The target is a CopG family transcriptional regulator from Halobacteriales.

Target sequence: MDSIPYKLRRSKVNEGRDQIPFFLREEVVADEDHLQDRLEDDLGEQVYKSDYREAAMVVAQRNPDLVAAVLREWGYDLR

Starting antibody Fv, with VH and VL each numbered sequentially: VH: EVQLQQSGPELVKPGASVKISCKASGYNFAEYRMNWVKQSHGKNLEWIGLIEPGYGNTRYNQKFKGKATLTVDKSSRTAYMELLSLTSEDSAVYYCARQDNDNNSLDVWGAGTTVTVSS VL: DIQMTQTTSSLSASLGDRVTISCRASQDISKALHWYQQKPDGTVNLLIFYASSLESGVPSRFSGSGSGTDYSLTISNLEQEDIATYFCQQSKYLPLTFGGGTKLEIK

Here is the predicted structure of the unmutated complex.
Amino acid sequence: MDSIPYKLRRSKVNEGRDQIPFFLREEVVADEDHLQDRLEDDLGEQVYKSDYREAAMVVAQRNPDLVAAVLREWGYDLR
Amino acid sequence: EVQLQQSGPELVKPGASVKISCKASGYNFAEYRMNWVKQSHGKNLEWIGLIEPGYGNTRYNQKFKGKATLTVDKSSRTAYMELLSLTSEDSAVYYCARQDNDNNSLDVWGAGTTVTVSS
Amino acid sequence: DIQMTQTTSSLSASLGDRVTISCRASQDISKALHWYQQKPDGTVNLLIFYASSLESGVPSRFSGSGSGTDYSLTISNLEQEDIATYFCQQSKYLPLTFGGGTKLEIK
């Protein structure tokens, strides 16, 4: 039922969102800037931090095998 | 309390350089873009650029490339702007301002640093 | 670069008046429009963000509206402390750009 894209129909940037805090290591937070810069270059406009963070979560949810690979690098599923 | 404390006024000669500081407190310094803004003689505000304090990534207004250099020291939570090859056109008040993550406004400003270039 | 135009550079009004300051962008900025107050001592404060949202601690007599390319700031019931210069600024595109400012004086 959302024929109008979310960004275009909202009256506030975080309309309909809940605030959820993250614990992220400093290196992960710093690397996030590279993603934001790349997306802004590709899309030709500034991208709100909350938008690209939510988009990244959607991508992760659509790609559980990639998330699992990272978790194994951290020590999950050790044999 | 979120605060940005800027260094004091600078009187410098043409051709010299100056480095202005902006010390941040009361928030996670690494998470927010820091912007620098020039105001010439109480008139127009011009965006100079921004720095992302994580790895020190910068984005510059093309007009200020070669004139301004933005850096950070994460351990002291301080952003710096260096202005090179000063001329009288660089005489202005310079502000640092934090960029809000939720709406991209400049929600917290420093008090400004006056730079005066005179012979 | 996005040009931000405030056609009124100086404005004189009386205490208690209602004034409206206009800001026009050279292309659509999708409500990424913010209003700042610069007091005579040089202090700059955010008043309105994202076209119409009031920053915490800002009196409710300030309001913002607009979309696309046309935006406005309204100050109702003017008070002496409202003597300042008001700037609009867009954040959709880099470089960030400001309007030329509107200096408000109380006569």

All structures and changes in binding described here are computational predictions, not measurements.

The first variant changes VH asparagine 104 to serine in CDR-H3, where the asparagine rests against target Tyr48. Predicted affinity decreases relative to the starting design, which remains the reference. Serine still reaches Tyr48, but its shorter side chain may cover less of the ring.

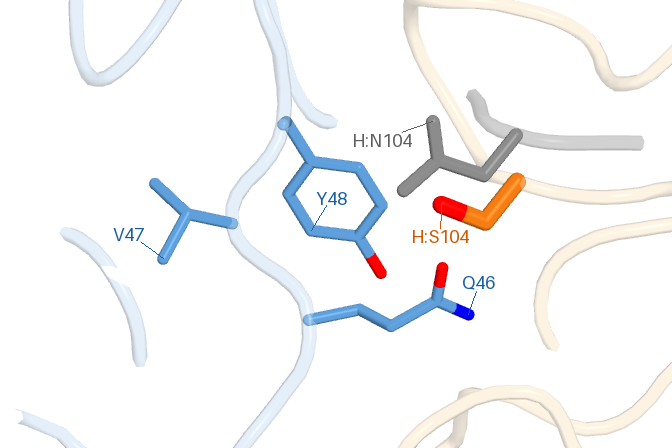
VH asparagine 104 to serine near target Gln46, Val47 and Tyr48, with the old side chain in gray, the new one in orange and target residues in blue. Here and below, any dashes link polar atoms that lie close in one sampled model; the discussion ignores those that don't recur across predictions.

Nearby, VH aspartate 102, which hydrogen-bonds to target Asn14, is mutated to valine. This variant is expected to be a much weaker binder. Valine only grazes target Val13, Asn14 and Tyr48, and a salt bridge from framework VH Lys74 to target Glu26 disappears. A branched, nonpolar side chain may fit poorly in this polar stretch of loop.

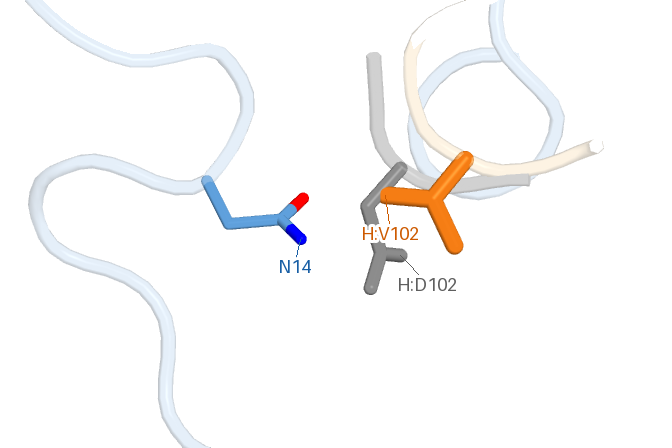
VH aspartate 102 to valine, with target Asn14.

The next variant combines VH glutamate 52 to leucine, aspartate 100 to glycine and asparagine 103 to aspartate. Glu52, in CDR-H2, lies against target Asp33 and near the like charge of Asp37. Asp100 has no consistent partner, and Asn103 brushes target Val13 and Tyr48.

Predicted affinity is essentially unchanged, and the mutations are not kept. Leu52 stays against Asp33, which gains a hydrogen bond from the VH Gly54 backbone, while Gly100 and Asp103 add little. Relief from repulsion may be offset by lost salt bridges, from VH Arg33 to target Asp37 and from VH Lys74 to target Glu26.

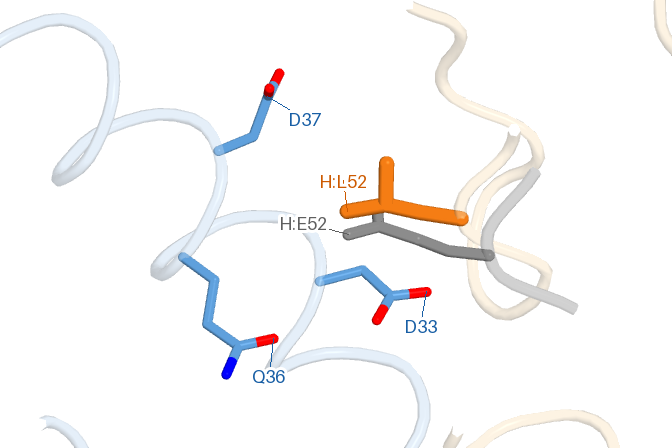
VH glutamate 52 to leucine, with target Asp33, Gln36 and Asp37.

VH asparagine 101, which leans on target Lys49 from CDR-H3, is changed to glycine. The mutation is predicted to stabilize the complex, and this variant becomes the reference. Gly101 forms a backbone-to-backbone hydrogen bond with Lys49, although the VH Lys74 salt bridge is lost. Removing the side chain probably lets the two main chains approach more closely.

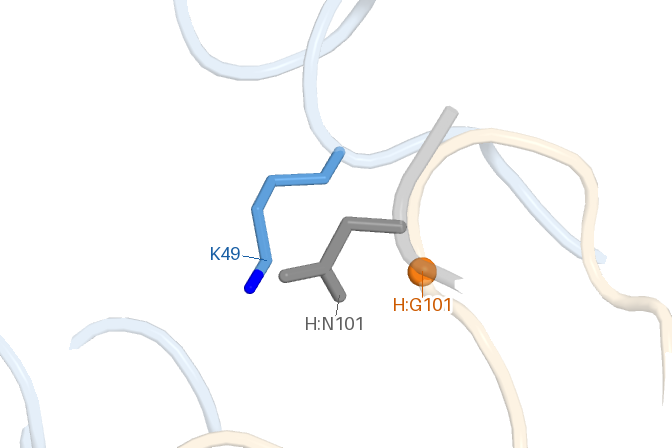
VH asparagine 101 to glycine, with target Lys49.

In CDR-H1, VH arginine 33 is mutated to aspartate. The arginine lies along target Gln36, forms salt bridges with Asp37 and Glu40, and hydrogen-bonds to Gln46. The predicted effect is strongly negative. No reliable binding arrangement emerges, so new contacts cannot be described, but a carboxylate facing this acidic helix would likely turn attraction into repulsion.

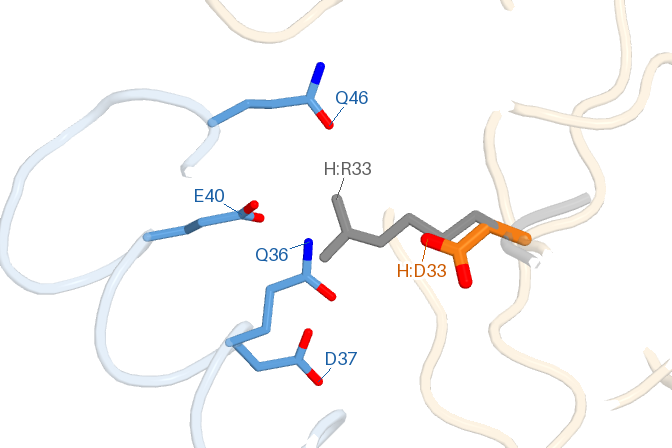
VH arginine 33 to aspartate, overlaid on the reference pose, with target Gln36, Asp37, Glu40 and Gln46.

Another CDR-H1 variant changes VH alanine 30, which has no regular contact with the target, to isoleucine. Predicted affinity increases, and the mutation joins Gly101 in the reference. Isoleucine reaches target Glu26 and Val29, and the VH Lys74 salt bridge returns. The larger hydrophobic side chain apparently covers helix surface that alanine cannot reach.

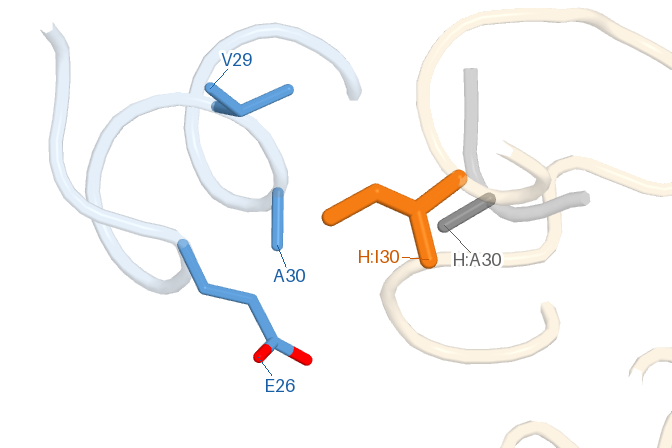
VH alanine 30 to isoleucine, with target Glu26, Val29 and Ala30.

In CDR-L2, VL serine 53 makes only glancing contact with target Lys12 and is mutated to tryptophan. The predicted effect is neutral, so serine stays. Tryptophan lies against target Ser11 and Lys12 and hydrogen-bonds to the Ser11 backbone. Elsewhere, VH Glu31 gains contact with target Val29, while VH Asn57 loses a hydrogen bond to target Asp37. Extra contact with this possibly mobile target loop seems to be worth little.

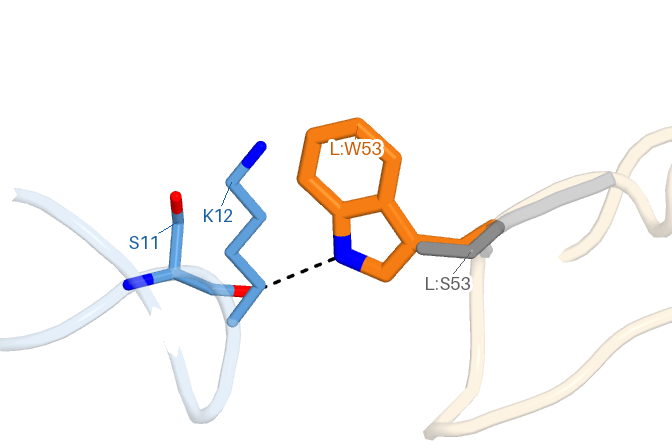
VL serine 53 to tryptophan, with target Ser11 and Lys12.

VH glycine 54 to glutamine adds a side chain where CDR-H2 skims target Ala30 and Asp33. A large drop in affinity is predicted. Glutamine contacts Ala30, but VH Ile30 loses its hold on target Glu26 and Val29, and the VH Lys74 salt bridge breaks. The added bulk probably pushes this part of the antibody off the helix.

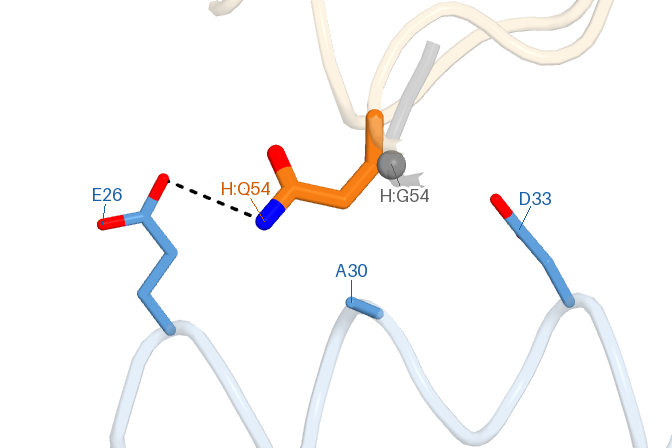
VH glycine 54 to glutamine, with target Glu26, Ala30 and Asp33.

The adjacent VH tyrosine 55 is changed to arginine. Its ring sits against target Ala30, Asp31 and His34, with a hydrogen bond to Asp31. The variant is expected to bind about as well as the reference and is not adopted. Arginine keeps the Ala30 contact and forms a salt bridge with Asp31, but no longer lies against His34, and the bond from VH Asn57 to target Asp37 is lost. The charge pair may simply compensate for these losses.

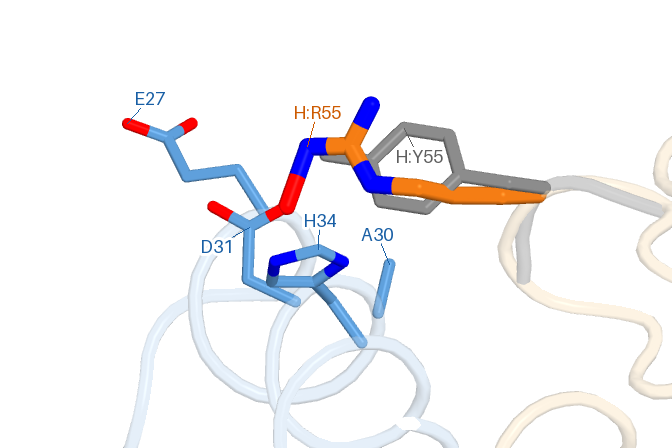
VH tyrosine 55 to arginine, with target Glu27, Ala30, Asp31 and His34.

VL serine 53, at the fringe of target Lys12, is next mutated to aspartate. Predicted affinity stays about level, and the reference stands. Aspartate forms a salt bridge with Lys12, and VL Lys31 hydrogen-bonds to the backbone of target Ser11. As with tryptophan, new contacts here bring no evident gain, perhaps because water competes for these groups.

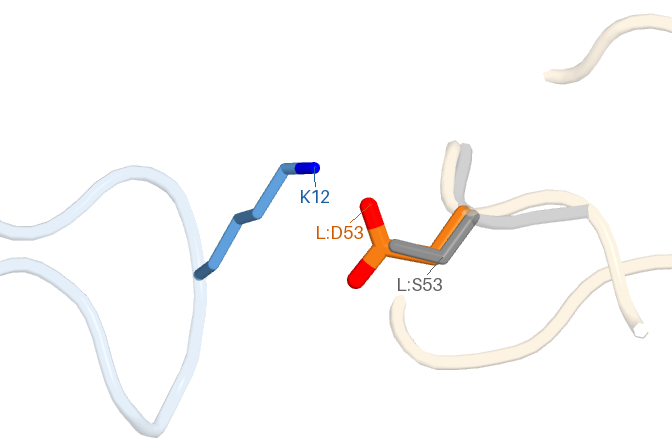
VL serine 53 to aspartate, with target Lys12.

VH aspartate 102 is now changed to threonine. In the current reference, the aspartate only brushes target Val13, Asn14, Tyr48, Lys49 and Ser50. The mutation is predicted to destabilize the complex severely, and its placement on the target is too uncertain to interpret. Such light contacts do not explain the loss. Threonine and valine are both uncharged and β-branched, so the loop may need aspartate's charge or the conformation it permits.

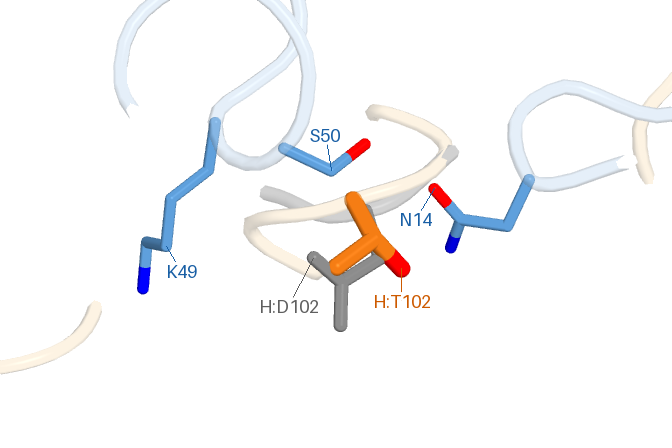
VH aspartate 102 to threonine, overlaid on the reference pose, with target Asn14, Lys49 and Ser50.

VH glutamate 52 to tyrosine is combined with VL serine 30 to tyrosine and VL serine 91 to leucine. Glu52 faces target Asp33 and Asp37, Ser30 grazes target Lys7, and the Ser91 backbone hydrogen-bonds to target Gln46. The combination is expected to be a far weaker binder.

VH Tyr52 spreads across Asp33, Gln36 and Asp37 and hydrogen-bonds to Glu40, while VH Arg33 loses its contact with Gln36 and its salt bridge to Asp37. VL Leu91 meets target Tyr48 but lacks the Gln46 bond, and VL Tyr30 finds no lasting partner. Crowding of Arg33 and loss of the Gln46 bond may outweigh gains elsewhere, including the backbone bond from VH Gly54 to Asp33, but no single mutation can be blamed.

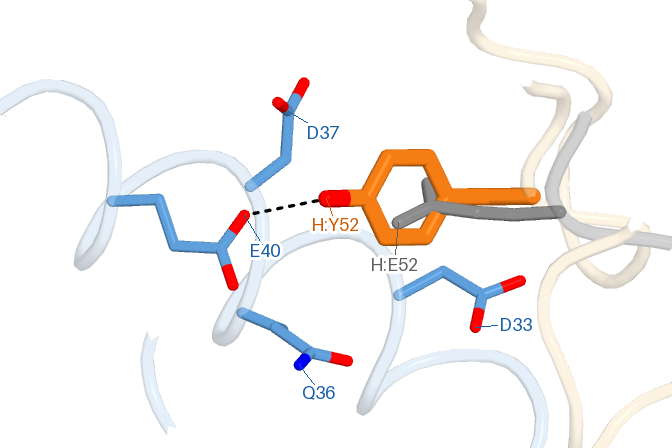
VH glutamate 52 to tyrosine, with target Asp33, Gln36, Asp37 and Glu40.

In CDR-L3, VL leucine 96, which just reaches target Gln46, is mutated to phenylalanine. The predicted effect is negative. The ring presses against Gln46, which loses its hydrogen bonds to VH Gln99 and the VL Ser91 backbone. VH Asn57 also releases target Asp37. Phenylalanine likely crowds Gln46 out of its polar network.

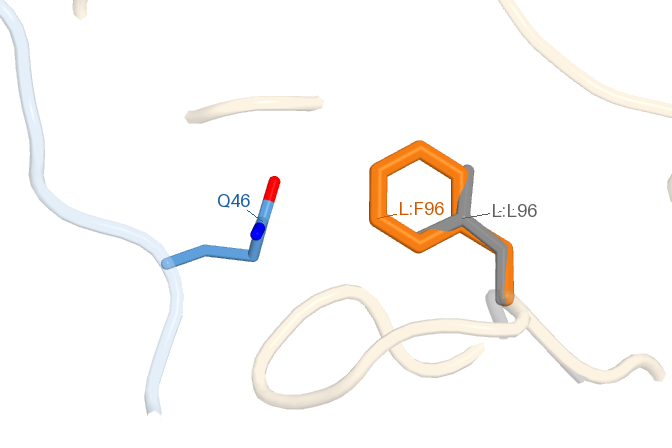
VL leucine 96 to phenylalanine, with target Gln46.

VL tyrosine 93 to phenylalanine removes the hydroxyl from a CDR-L3 ring that rests on target Glu45. No appreciable change in affinity is predicted, and the reference keeps tyrosine. Phenylalanine makes the same contact, suggesting that the hydroxyl is dispensable.

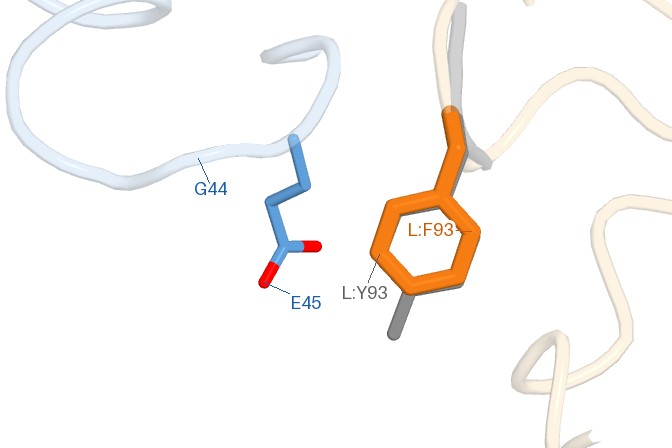
VL tyrosine 93 to phenylalanine, with target Gly44 and Glu45.

VL serine 30, in marginal contact with target Lys7 from CDR-L1, is changed to glycine. Predicted stability is much the same, and the mutation is not carried forward. Glycine has no persistent target contact, so the serine probably contributes little.

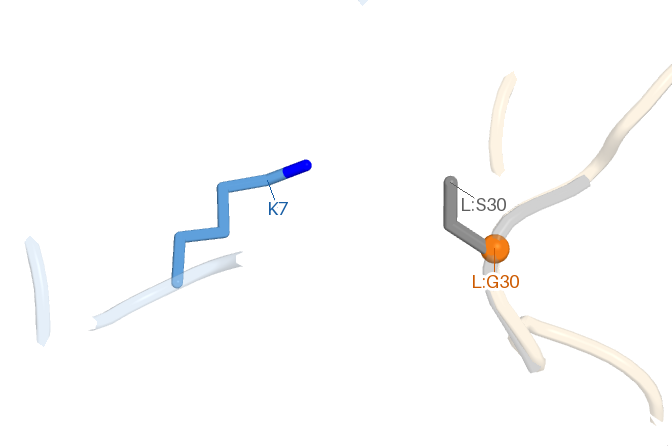
VL serine 30 to glycine, with target Lys7.

The next variant joins VH glutamate 52 to serine with VH tyrosine 55 to arginine and VL tyrosine 93 to phenylalanine. In the reference, Glu52 sits by target Asp33 and Asp37, Tyr55 covers target Ala30, Asp31 and His34, and Tyr93 touches target Glu45. This variant is expected to be a stronger binder and becomes the reference, with all three mutations retained.

Ser52 contacts Asp33 without a charge conflict, and Phe93 stays on Glu45. Arg55 extends along Ala30, Asp31, Asp33 and His34, forming a salt bridge with Asp31 and hydrogen bonds to the Glu27 backbone and, through its own backbone, to Asp33. The VH Gly54 backbone also bonds to Asp33, VH Ile30 reaches target Ala30, and VH Glu31 pairs with target Lys49. Arg55 and Phe93 are each neutral alone, so a small, uncharged residue at VH 52 may let CDR-H2 settle against the helix. Ser52 is never tested alone, however, and the gain belongs to the combination.

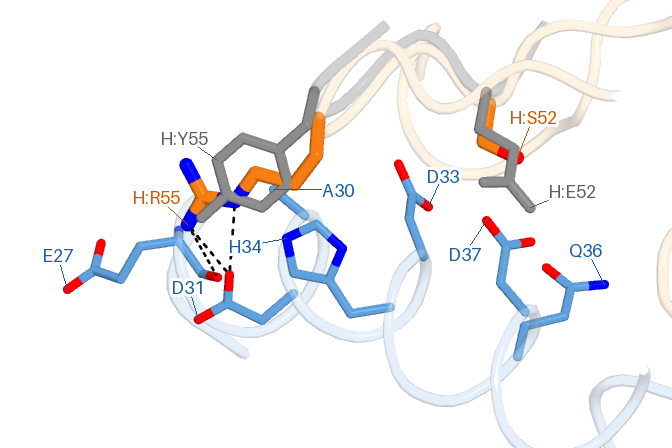
VH tyrosine 55 to arginine and glutamate 52 to serine, with target Glu27, Ala30, Asp31, Asp33, His34, Gln36 and Asp37.

VH arginine 33, still engaging target Gln36, Asp37, Glu40 and Gln46, is mutated to tyrosine. Predicted affinity decreases sharply. Tyrosine keeps only the Gln36 contact, and a salt bridge gained between VH Glu31 and target Arg53 does not compensate. Together with the aspartate variant, this suggests that the site needs a long, positively charged side chain.

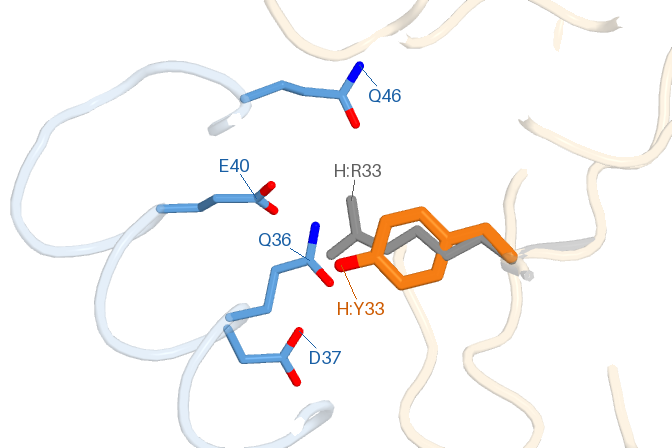
VH arginine 33 to tyrosine, with target Gln36, Asp37, Glu40 and Gln46.

VH glycine 54, whose backbone now hydrogen-bonds to target Asp33, is changed to leucine. The mutation is predicted to destabilize the complex greatly. Leucine touches target Glu26 and Ala30, but the Asp33 bond is gone, VH Ile30 leaves target Val29 and Ala30, and VH Glu31 loses its salt bridge to target Lys49. Polar glutamine and nonpolar leucine both displace Ile30, pointing to a lack of room for a side chain.

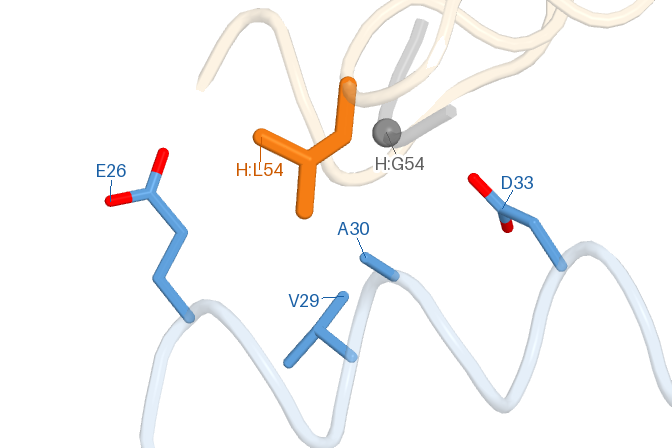
VH glycine 54 to leucine, with target Glu26, Val29, Ala30 and Asp33.

The best design overall carries VH Ile30, Ser52, Arg55 and Gly101 with VL Phe93. Its interface is modelled with confidence, and it is expected to be a much stronger binder than the starting Fv.

Final sequence: VH: EVQLQQSGPELVKPGASVKISCKASGYNFIEYRMNWVKQSHGKNLEWIGLISPGRGNTRYNQKFKGKATLTVDKSSRTAYMELLSLTSEDSAVYYCARQDGDNNSLDVWGAGTTVTVSS VL: DIQMTQTTSSLSASLGDRVTISCRASQDISKALHWYQQKPDGTVNLLIFYASSLESGVPSRFSGSGSGTDYSLTISNLEQEDIATYFCQQSKFLPLTFGGGTKLEIK

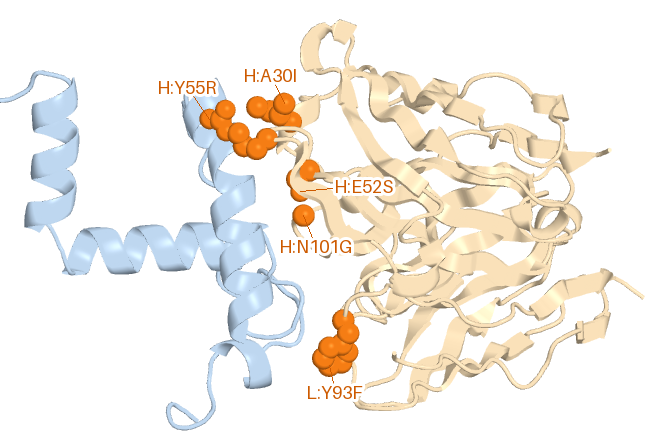
The final complex, with the target in pale blue, the binder in pale orange and side chains that differ from the start as orange spheres.

The predictions favor a binder that meets the target's acidic helix, from Glu26 to Asp41, with positive charge and a close fit. VH Arg33 and Arg59 pair with the patch around target Asp37 and Glu40. Arginine at VH 55 reaches target Asp31 and is favored in combination with a small, neutral residue at VH 52. A hydrophobic side chain at VH 30 covers target Val29 and Ala30, while glycines at VH 54 and 101 allow backbone hydrogen bonds to target Asp33 and Lys49.

Along the adjoining target loop, the predictions favor keeping Gln46 bonded to VH Arg33, VH Gln99 and the CDR-L3 backbone, with VH Asn104 against Tyr48, either tested aromatic residue at VL 93, and aspartate at VH 102. They disfavor removing the charge at VH 33, adding bulk at VH 54 or VL 96, and placing β-branched residues at VH 102. Added contacts with target Ser11 and Lys12 bring no predicted benefit.